# Fitting a nanobody to the helical face of a RelE/ParE toxin

Exposed hydrophobic side chains on a helix offer a binder something to bury, but when acidic residues lie among them, covering the surface can also strip water from charged groups. That was the problem posed by this site on a RelE/ParE family toxin, from a type II toxin-antitoxin system of Bacillales.

The target sequence: MNRSIIWLPTVRAKLIQFRSERFTPEETFDFISQVVLEVEDYLMNPIIGKTYMEEFGEYKGITRIVVKKFRIYFEQVDGVFTIVALLFPGEK

The starting nanobody (VHH): QLQLVESGGGLVQAGGSMRLSCAASGTISSYAMGWHRQAPGKQRELVAKIGFRRTNYDDSVKGRFTISRDNTKNTVYLQMNSLKVEDTAVYYCAAMNVITREWDYWGQGTQVTVSS

Here is the predicted structure of the unmutated complex.
């Protein structure tokens, strides 16, 4: 019932550094803002859609979703969703 | 630089309904939008918020108020039903920068007065 989302400061710092050769600064702001809005819509839904547990690499064992090709890794405790990492589109 | 202008406020009897509108000077699709209110002698409080689609409401208005947005018209609405005298306040439309999570843009407000 009490659902909330926490974006770790390191995750927020990384998100604002996203760049694309195809985007102006204004388009970049709009794009990453829409990622945030969609992630929050997805996770705050009482029935969360498809999620995946990462099987490999640094984030092995951590649950992820994909929004606009960003991989968003999170943990959940008692209705609190903490965004612990994200990877940009195409990032390894 | 986003400008917000509220309309639709006025005097209404308790138990009545009213719809507030908030017209934005530009695209709102990248913002969370909200309605705040400030009653005389009280601090301004968030009443309703809408993200992509998900809405959140203060407990005092749950079931009575509905926030909605029309991104194609750059407009946000607050439908207020079953109004009570304690809903009397100046209502402000606001847009949130979802990265900083701060309310960066505010309208000048519209007065809603609920008489008994």
């Amino acid at each position: 019932m009490n659902r909330s989302i926490i974006w770790l400061p390191t995750v927020r710092a990384k998100l604002i550094q996203f760049r694309s050769e195809r985007f102006t600064p204004e388009e970049t702001f709009d794009f990453i803002s829409q990622v945030v809005l969609e992630v929050e819509d997805y996770l705050m839904n009482p029935i969360i859609g498809k999620t995946y547990m990462e099987e490999f690499g640094e984030y092995k064992g951590i649950t992820r979703i994909v929004v606009k090709k960003f991989r968003i890794y999170f943990e959940q405790v008692d209705g609190v969703f903490t965004i612990v990492a994200l990877l940009f589109p195409g990032e390894k | 630089q986003l400008q917000l202008v509220e309309s639709g406020g006025g005097l209404v009897q308790a138990g009545g309904s009213m719809r507030l509108s908030c017209a934005a000077s530009g695209t709102i699709s990248s913002y969370a939008m909200g309605w705040h209110r400030q009653a005389p002698g009280k601090q301004r409080e968030l009443v309703a918020k809408i993200g992509f689609r998900r809405t959140n409401y203060d407990d005092s208005v749950k079931g009575r108020f509905t926030i909605s947005r029309d991104n194609t018209k750059n407009t946000v609405y607050l439908q207020m039903n079953s109004l009570k005298v304690e809903d009397t306040a100046v209502y402000y439309c606001a847009a949130m920068n979802v990265i900083t999570r701060e309310w960066d843009y505010w309208g000048q407000g519209t007065q809603v007065t609920v008489s008994s």

Each mutant was compared with the parent sequence, meaning the best design up to that point. All structures and effects were computed, and none was checked by experiment. Numbering runs sequentially along each chain and follows no antibody scheme.

## The edge of CDR3 and the CDR1 contacts

The first mutation, R101G, removed a CDR3 arginine that formed a salt bridge with target E40. Predicted affinity rose, and this mutant became the parent sequence. The glycine only grazed target R12, but binder V98 and I99 gained backbone hydrogen bonds to that residue, as did binder S29 to target Q34. Glycine may have let the loop settle into a fit worth more than the salt bridge.

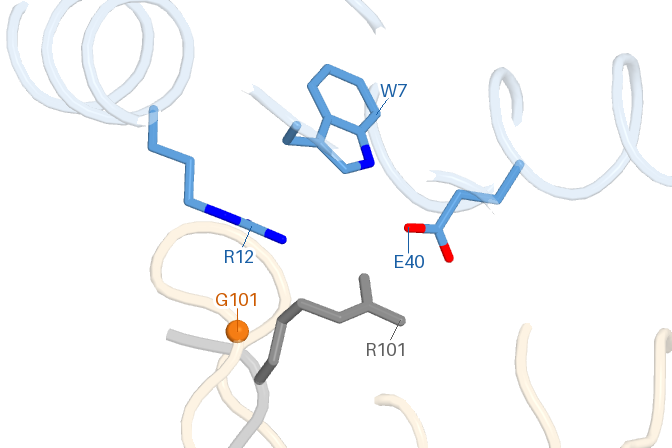
R101G near target W7, R12 and E40, with the old side chain in gray, the new residue in orange and target residues in blue. Throughout, dashed lines are the polar contacts of just the one model drawn; only those that persist from model to model count as bonds in the text.

In CDR1, S30R replaced a serine that lay against target D30 and hydrogen-bonded to it and to Q34. The predicted effect was negative. Arginine formed salt bridges with target E26 and D30 and touched F29, but these apparently did not make up for the serine's short-range hydrogen bonds.

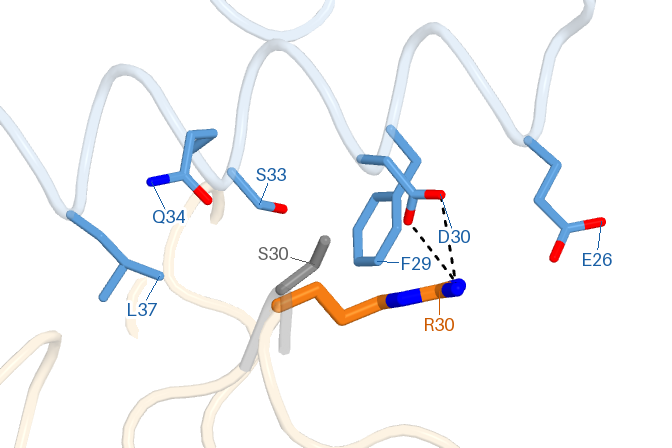
S30R beside target E26, F29, D30 and Q34.

S29V and S30E together changed that serine and its neighbor, whose backbone bonded to target Q34. Predicted affinity fell steeply. The mutant could not be placed reliably on the target, so no contacts explained the loss. Repulsion between the glutamate and target D30 was plausible, though the valine could also have contributed.

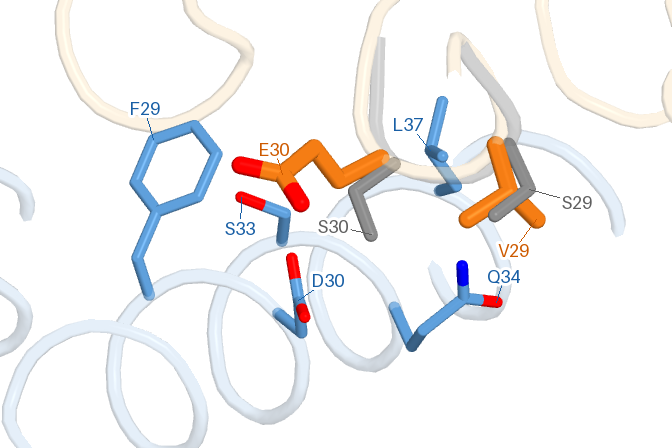
S29V and S30E laid onto the parent's pose, near target F29, D30 and Q34.

Y31D removed a ring resting on target F29, while R54N shortened a CDR2 residue touching target M44. The pair was predicted to be very harmful, and the binding geometry became uncertain. Trading an aromatic contact for a negative charge near an acidic helix may have been costly, but neither mutation was tested alone.

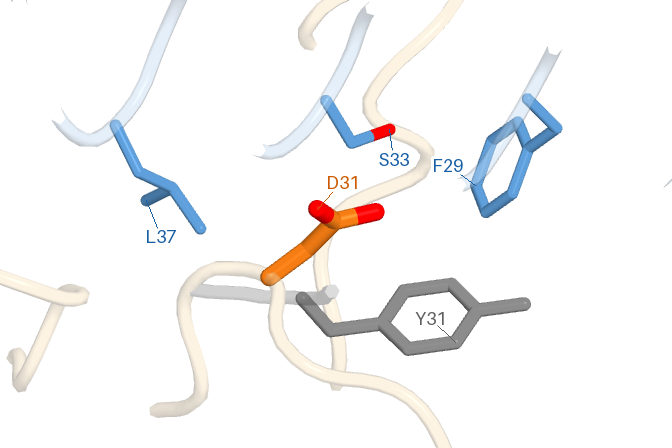
Y31D laid onto the parent's pose, near target F29, S33 and L37.

## CDR2 and the hydrophobic patch under CDR3

Another mutant combined S29V, at the backbone contact with target Q34, and I99Y. Binder I99 nestled among target L15, I16, F29 and I32, with its backbone bonded to R12. The combination was predicted to destabilize the complex severely. No dependable pose emerged; tyrosine might have been too large for the patch, although the valine's share was unknown.

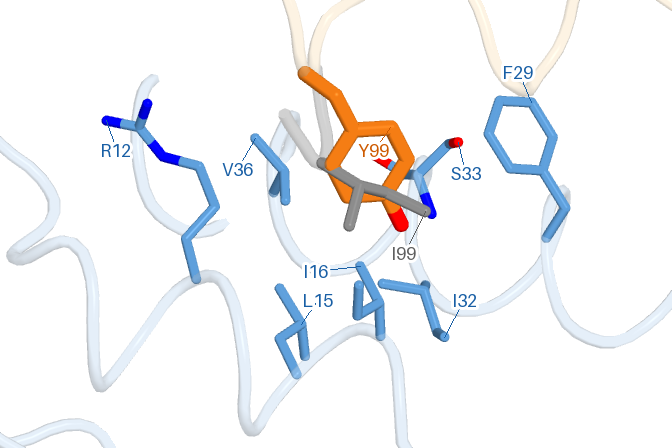
I99Y with target R12, L15, I16, F29 and I32.

In CDR2, F52N replaced a ring lying across target Q34, L37 and E38, and N56H changed a residue with no lasting target contact. The predicted effect was positive, and both mutations were carried forward. Binder N52 still touched target L37 and added a hydrogen bond to D41, while binder H56 found no steady partner. A small polar residue may have suited this acidic stretch better, but the credit belonged to the pair.

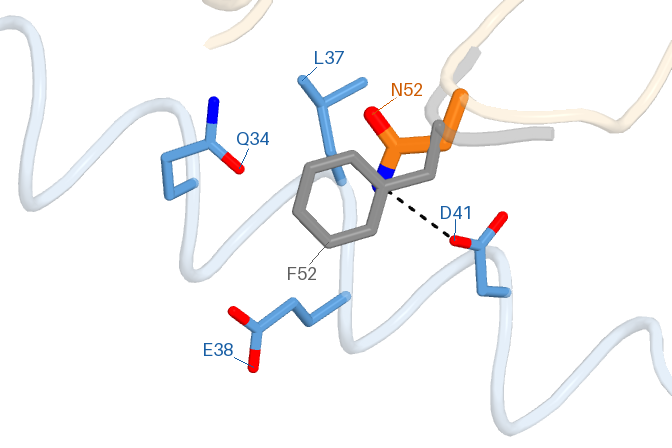
F52N beside target Q34, L37, E38 and D41.

I99W, on its own, replaced the isoleucine seated among target L15, I16, F29 and I32. Predicted affinity dropped sharply. Tryptophan kept those contacts and reached target S33 and V36 as well, yet binder S29 lost its bond to target Q34, binder Y31 left target F29, and the CDR2 bonds to target D41 rearranged. The bulky ring seemed to gain local contact by disturbing the other loops.

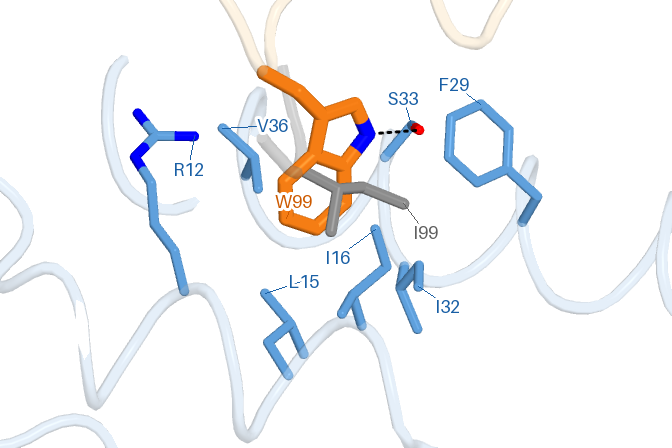
I99W among target L15, I16, F29, I32, S33 and V36.

Y31F and N97I both addressed target F29, which the tyrosine leaned on and the asparagine only brushed. Together they were predicted to be harmful. Binder I97 now pressed against that ring, but binder F31 had left it and merely skimmed target L37. The extra hydrophobicity appeared to swap contacts without extending the interface.

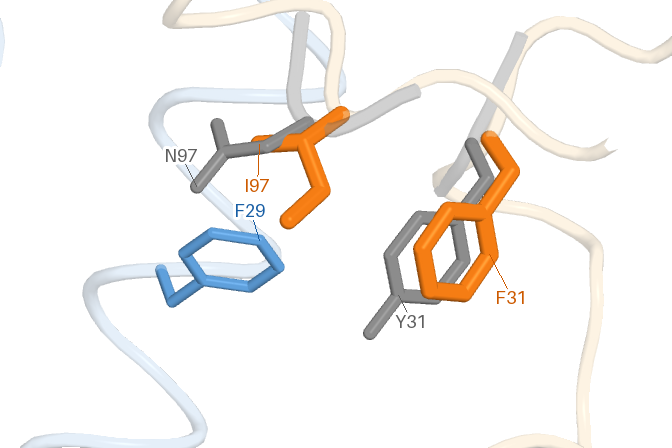
Y31F and N97I around target F29.

## Around target E40, D41 and M44

G101R put arginine back in place of the glycine that lightly touched target R12. Predicted affinity fell. The salt bridge to target E40 returned, and the backbone bonds from binder V98 and I99 to target R12 disappeared. This mirrored the first mutant and supported the idea that the fit of the CDR3 backbone mattered more than the charge pair.

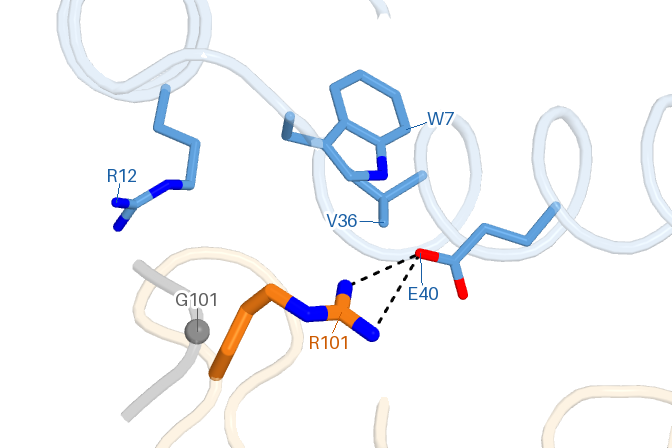
G101R near target W7, R12, V36 and E40.

R54Y replaced an arginine that touched target M44 and N45 and bonded to the M44 backbone, but also sat near the like charge of target R3. The mutation was predicted to stabilize the complex and joined the parent sequence. Tyrosine lay against target E40 and M44, hydrogen-bonded to E40 and made a backbone bond to D41. Binder R53 also engaged D41 more closely, although binder N52 lost its bond there. A neutral ring probably covered this surface better while relieving repulsion.

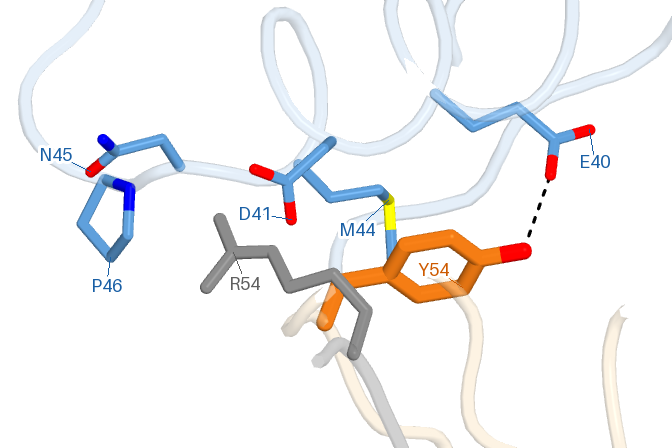
R54Y beside target E40, D41, M44 and N45.

S30T added a methyl group to the serine bonded to target D30, and Y54F removed the hydroxyl bonded to target E40. The predicted effect was negative. Both hydrogen bonds vanished, leaving threonine against target D30 and phenylalanine against target M44, and binder S29 lost its bond to target Q34. This mutant alone could not show which change mattered.

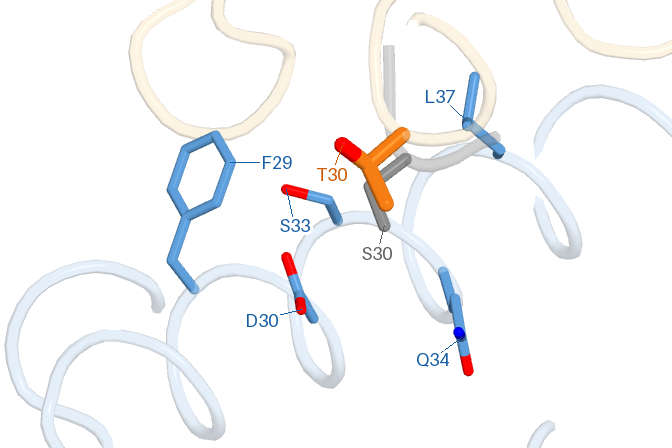
S30T near target F29, D30, S33 and Q34.

Y54W enlarged the ring on target E40 and M44, while V98I lengthened a valine resting on target S33, V36 and L37. Predicted affinity declined. Tryptophan stayed on the same residues without the tyrosine's hydrogen bonds, and isoleucine additionally reached target E40. Binder S30 and N52 lost packing against target D30 and L37, respectively, suggesting that added bulk at one or both positions shifted the fit.

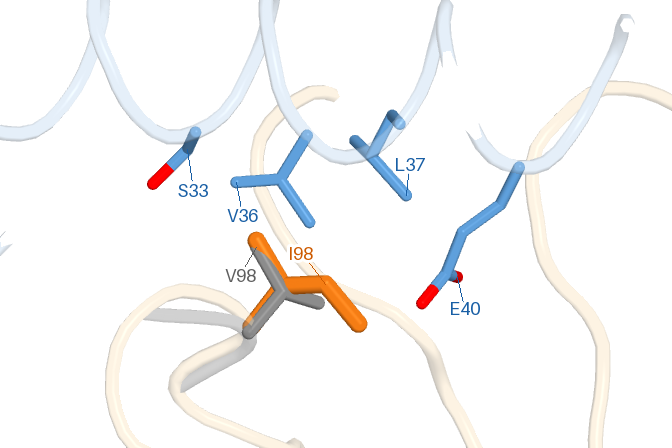
V98I against target S33, V36, L37 and E40.

N52T exchanged the asparagine touching target L37 and D41 for another small polar residue. It was predicted to be harmless but offered no gain, so asparagine stayed. Threonine kept only the D41 contact, which implied that the exact shape of the amide was not essential.

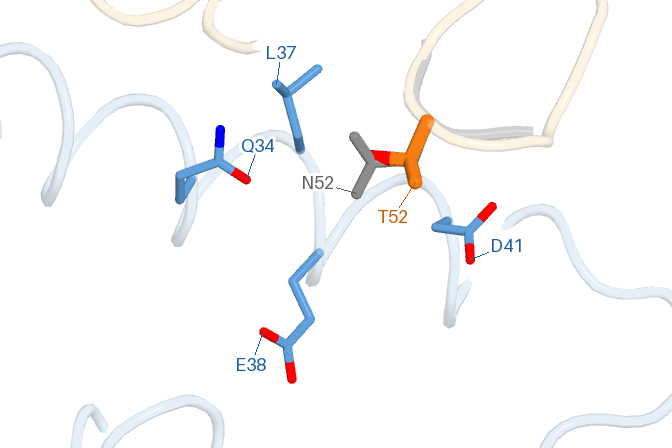
N52T beside target Q34, L37, E38 and D41.

N52H changed the same asparagine, this time alongside I99T in the patch formed by target L15, I16, F29 and I32. The pair was predicted to destabilize the complex. Histidine added contact with target E38 and a hydrogen bond to Q34, whereas threonine no longer reached target L15 or I16. An underfilled hydrophobic patch was a likely cause, though histidine could not be cleared.

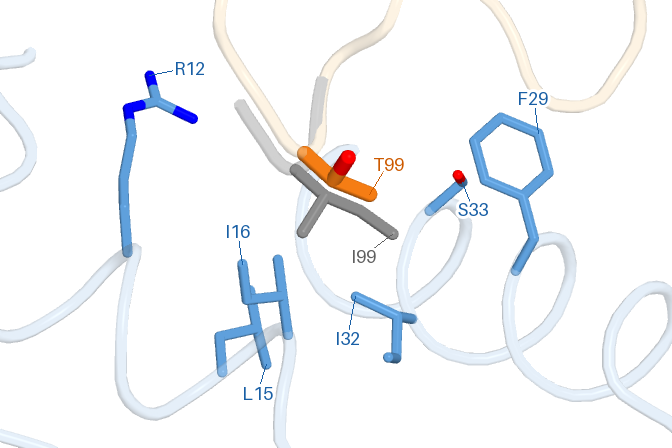
I99T among target R12, L15, I16, F29 and I32.

Y54R took the ring off target E40 and M44, and T100Y enlarged a residue in glancing contact with target R12 and I16. Predicted affinity went down. Arginine lay along target D41, M44 and N45 without bonding to E40. The new tyrosine met target I16, but binder I99 lost both I16 and L15. Undoing R54Y probably hurt, and displacing I99 may have added to the cost.

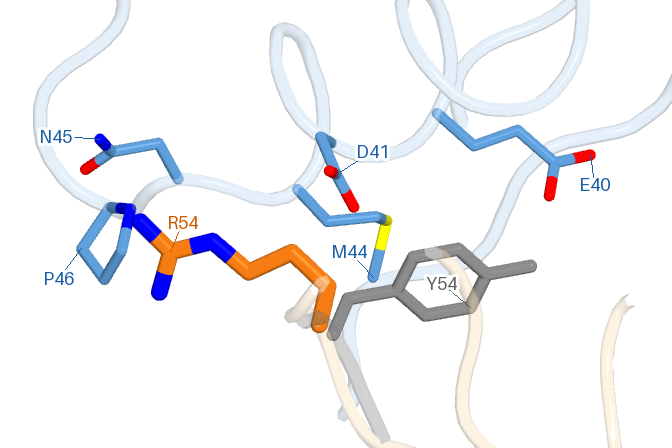
Y54R near target E40, D41, M44 and N45.

Y54F then appeared alone, deleting the hydroxyl that bonded to target E40. Predicted affinity was essentially unchanged, and the parent sequence kept tyrosine. Phenylalanine retained the contact with target M44 and the backbone bond to D41, so the ring seemed to matter more than its hydroxyl. That also pointed to S30T as the likelier liability in the earlier pair.

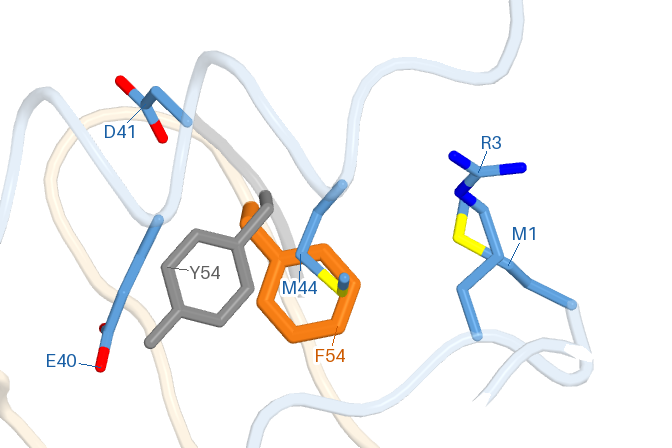
Y54F with target R3, E40, D41 and M44.

## Along the helix from target F29 to M44

G51F put a ring on a glycine that scarcely reached target L37, while Y54R removed the ring covering target E40 and M44. The predicted effect was strongly negative. Phenylalanine contacted target L37 and E40, and arginine formed salt bridges with E40 and D41. However, binder R53 lost its packing and backbone bond to D41, and binder N52 left L37, suggesting that CDR2 had been pushed out of position.

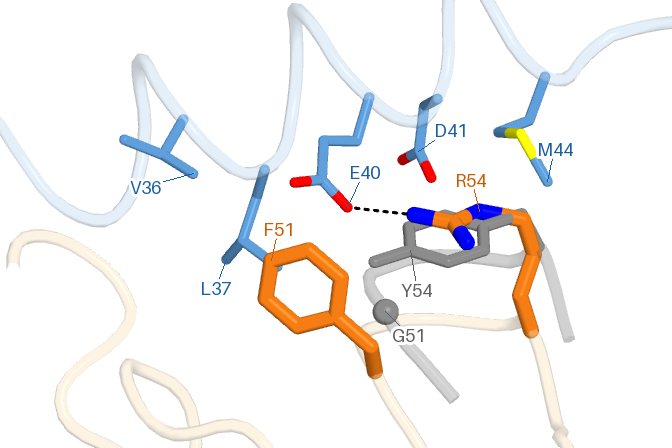
G51F and Y54R beside target L37, E40, D41 and M44.

S30L replaced the serine bonded to target D30, and I99L moved the branch point of the side chain among target L15, I16, F29 and I32. Predicted affinity plunged. Binder L30 touched target D30 and Q34 without a hydrogen bond, while binder L99 traded target L15 and I16 for S33. Binder S29 and Y31 lost their contacts too. Either the missing hydroxyl or the altered branching could have been responsible.

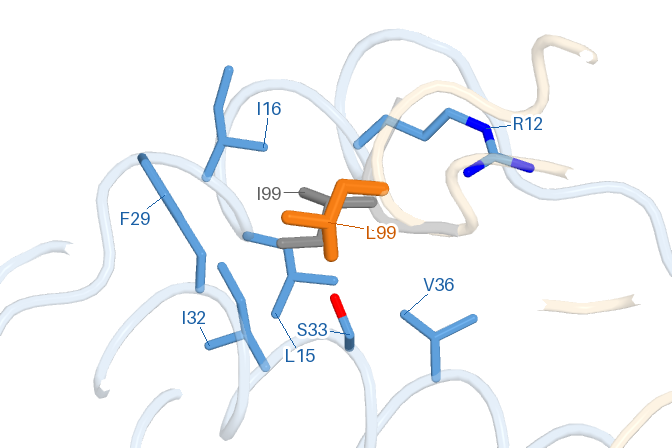
I99L among target L15, I16, F29, I32 and S33.

G51F by itself changed the glycine close to target L37 and left binder Y54 in place. It was predicted to be highly harmful. The ring lay on target E40 and M44, which Y54 had covered in the parent sequence, and binder R53 again lost its packing and backbone bond to target D41. G51F was thus sufficient for a large predicted loss, probably because it crowded the loop.

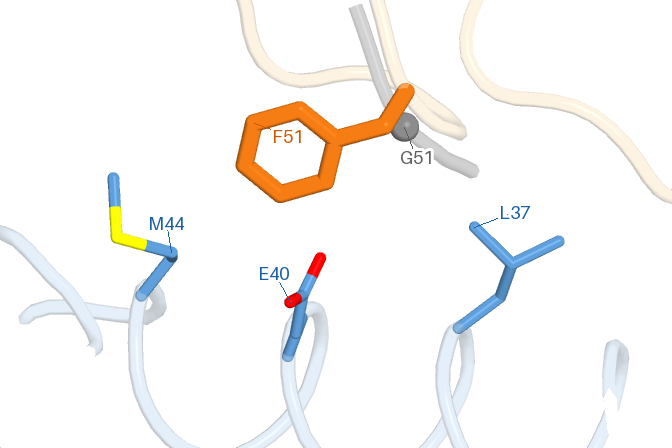
G51F near target L37, E40 and M44.

## The whole interface

The best design was the mutant that added R54Y to R101G, F52N and N56H. Its predicted affinity was far above that of the starting nanobody, and its interface was modelled with confidence.

Its sequence: QLQLVESGGGLVQAGGSMRLSCAASGTISSYAMGWHRQAPGKQRELVAKIGNRYTHYDDSVKGRFTISRDNTKNTVYLQMNSLKVEDTAVYYCAAMNVITGEWDYWGQGTQVTVSS

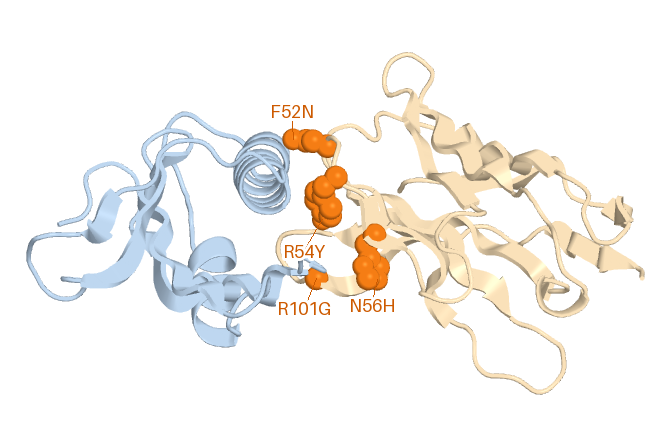
The final complex, with the target in pale blue, the binder in pale orange and side chains that differ from the start as orange spheres.

In CDR3, the predictions favored compact, branched hydrophobic residues: V98 on target S33, V36 and L37, and I99 among target L15, I16, F29 and I32. Both made backbone bonds to target R12 when binder position 101 was glycine. Every mutant that altered I99 fared worse, although only tryptophan was tested alone.

In CDR2, they favored glycine at 51, a small polar residue such as asparagine or threonine at 52, and tyrosine or phenylalanine at 54 against target M44. Binder R53, which was never varied, supplied a salt bridge to target D41, and H56 had no evident role. In CDR1, the preferred arrangement kept S29 at target Q34, S30 hydrogen-bonded to target D30, and Y31 on target F29.

The changes to avoid were large rings at binder positions 51 and 99, and arginine at 30, 54 or 101, however inviting the nearby acids looked. On this target, the predictions favored side chains that let all three loops sit in place together, even over ones that made more contacts of their own.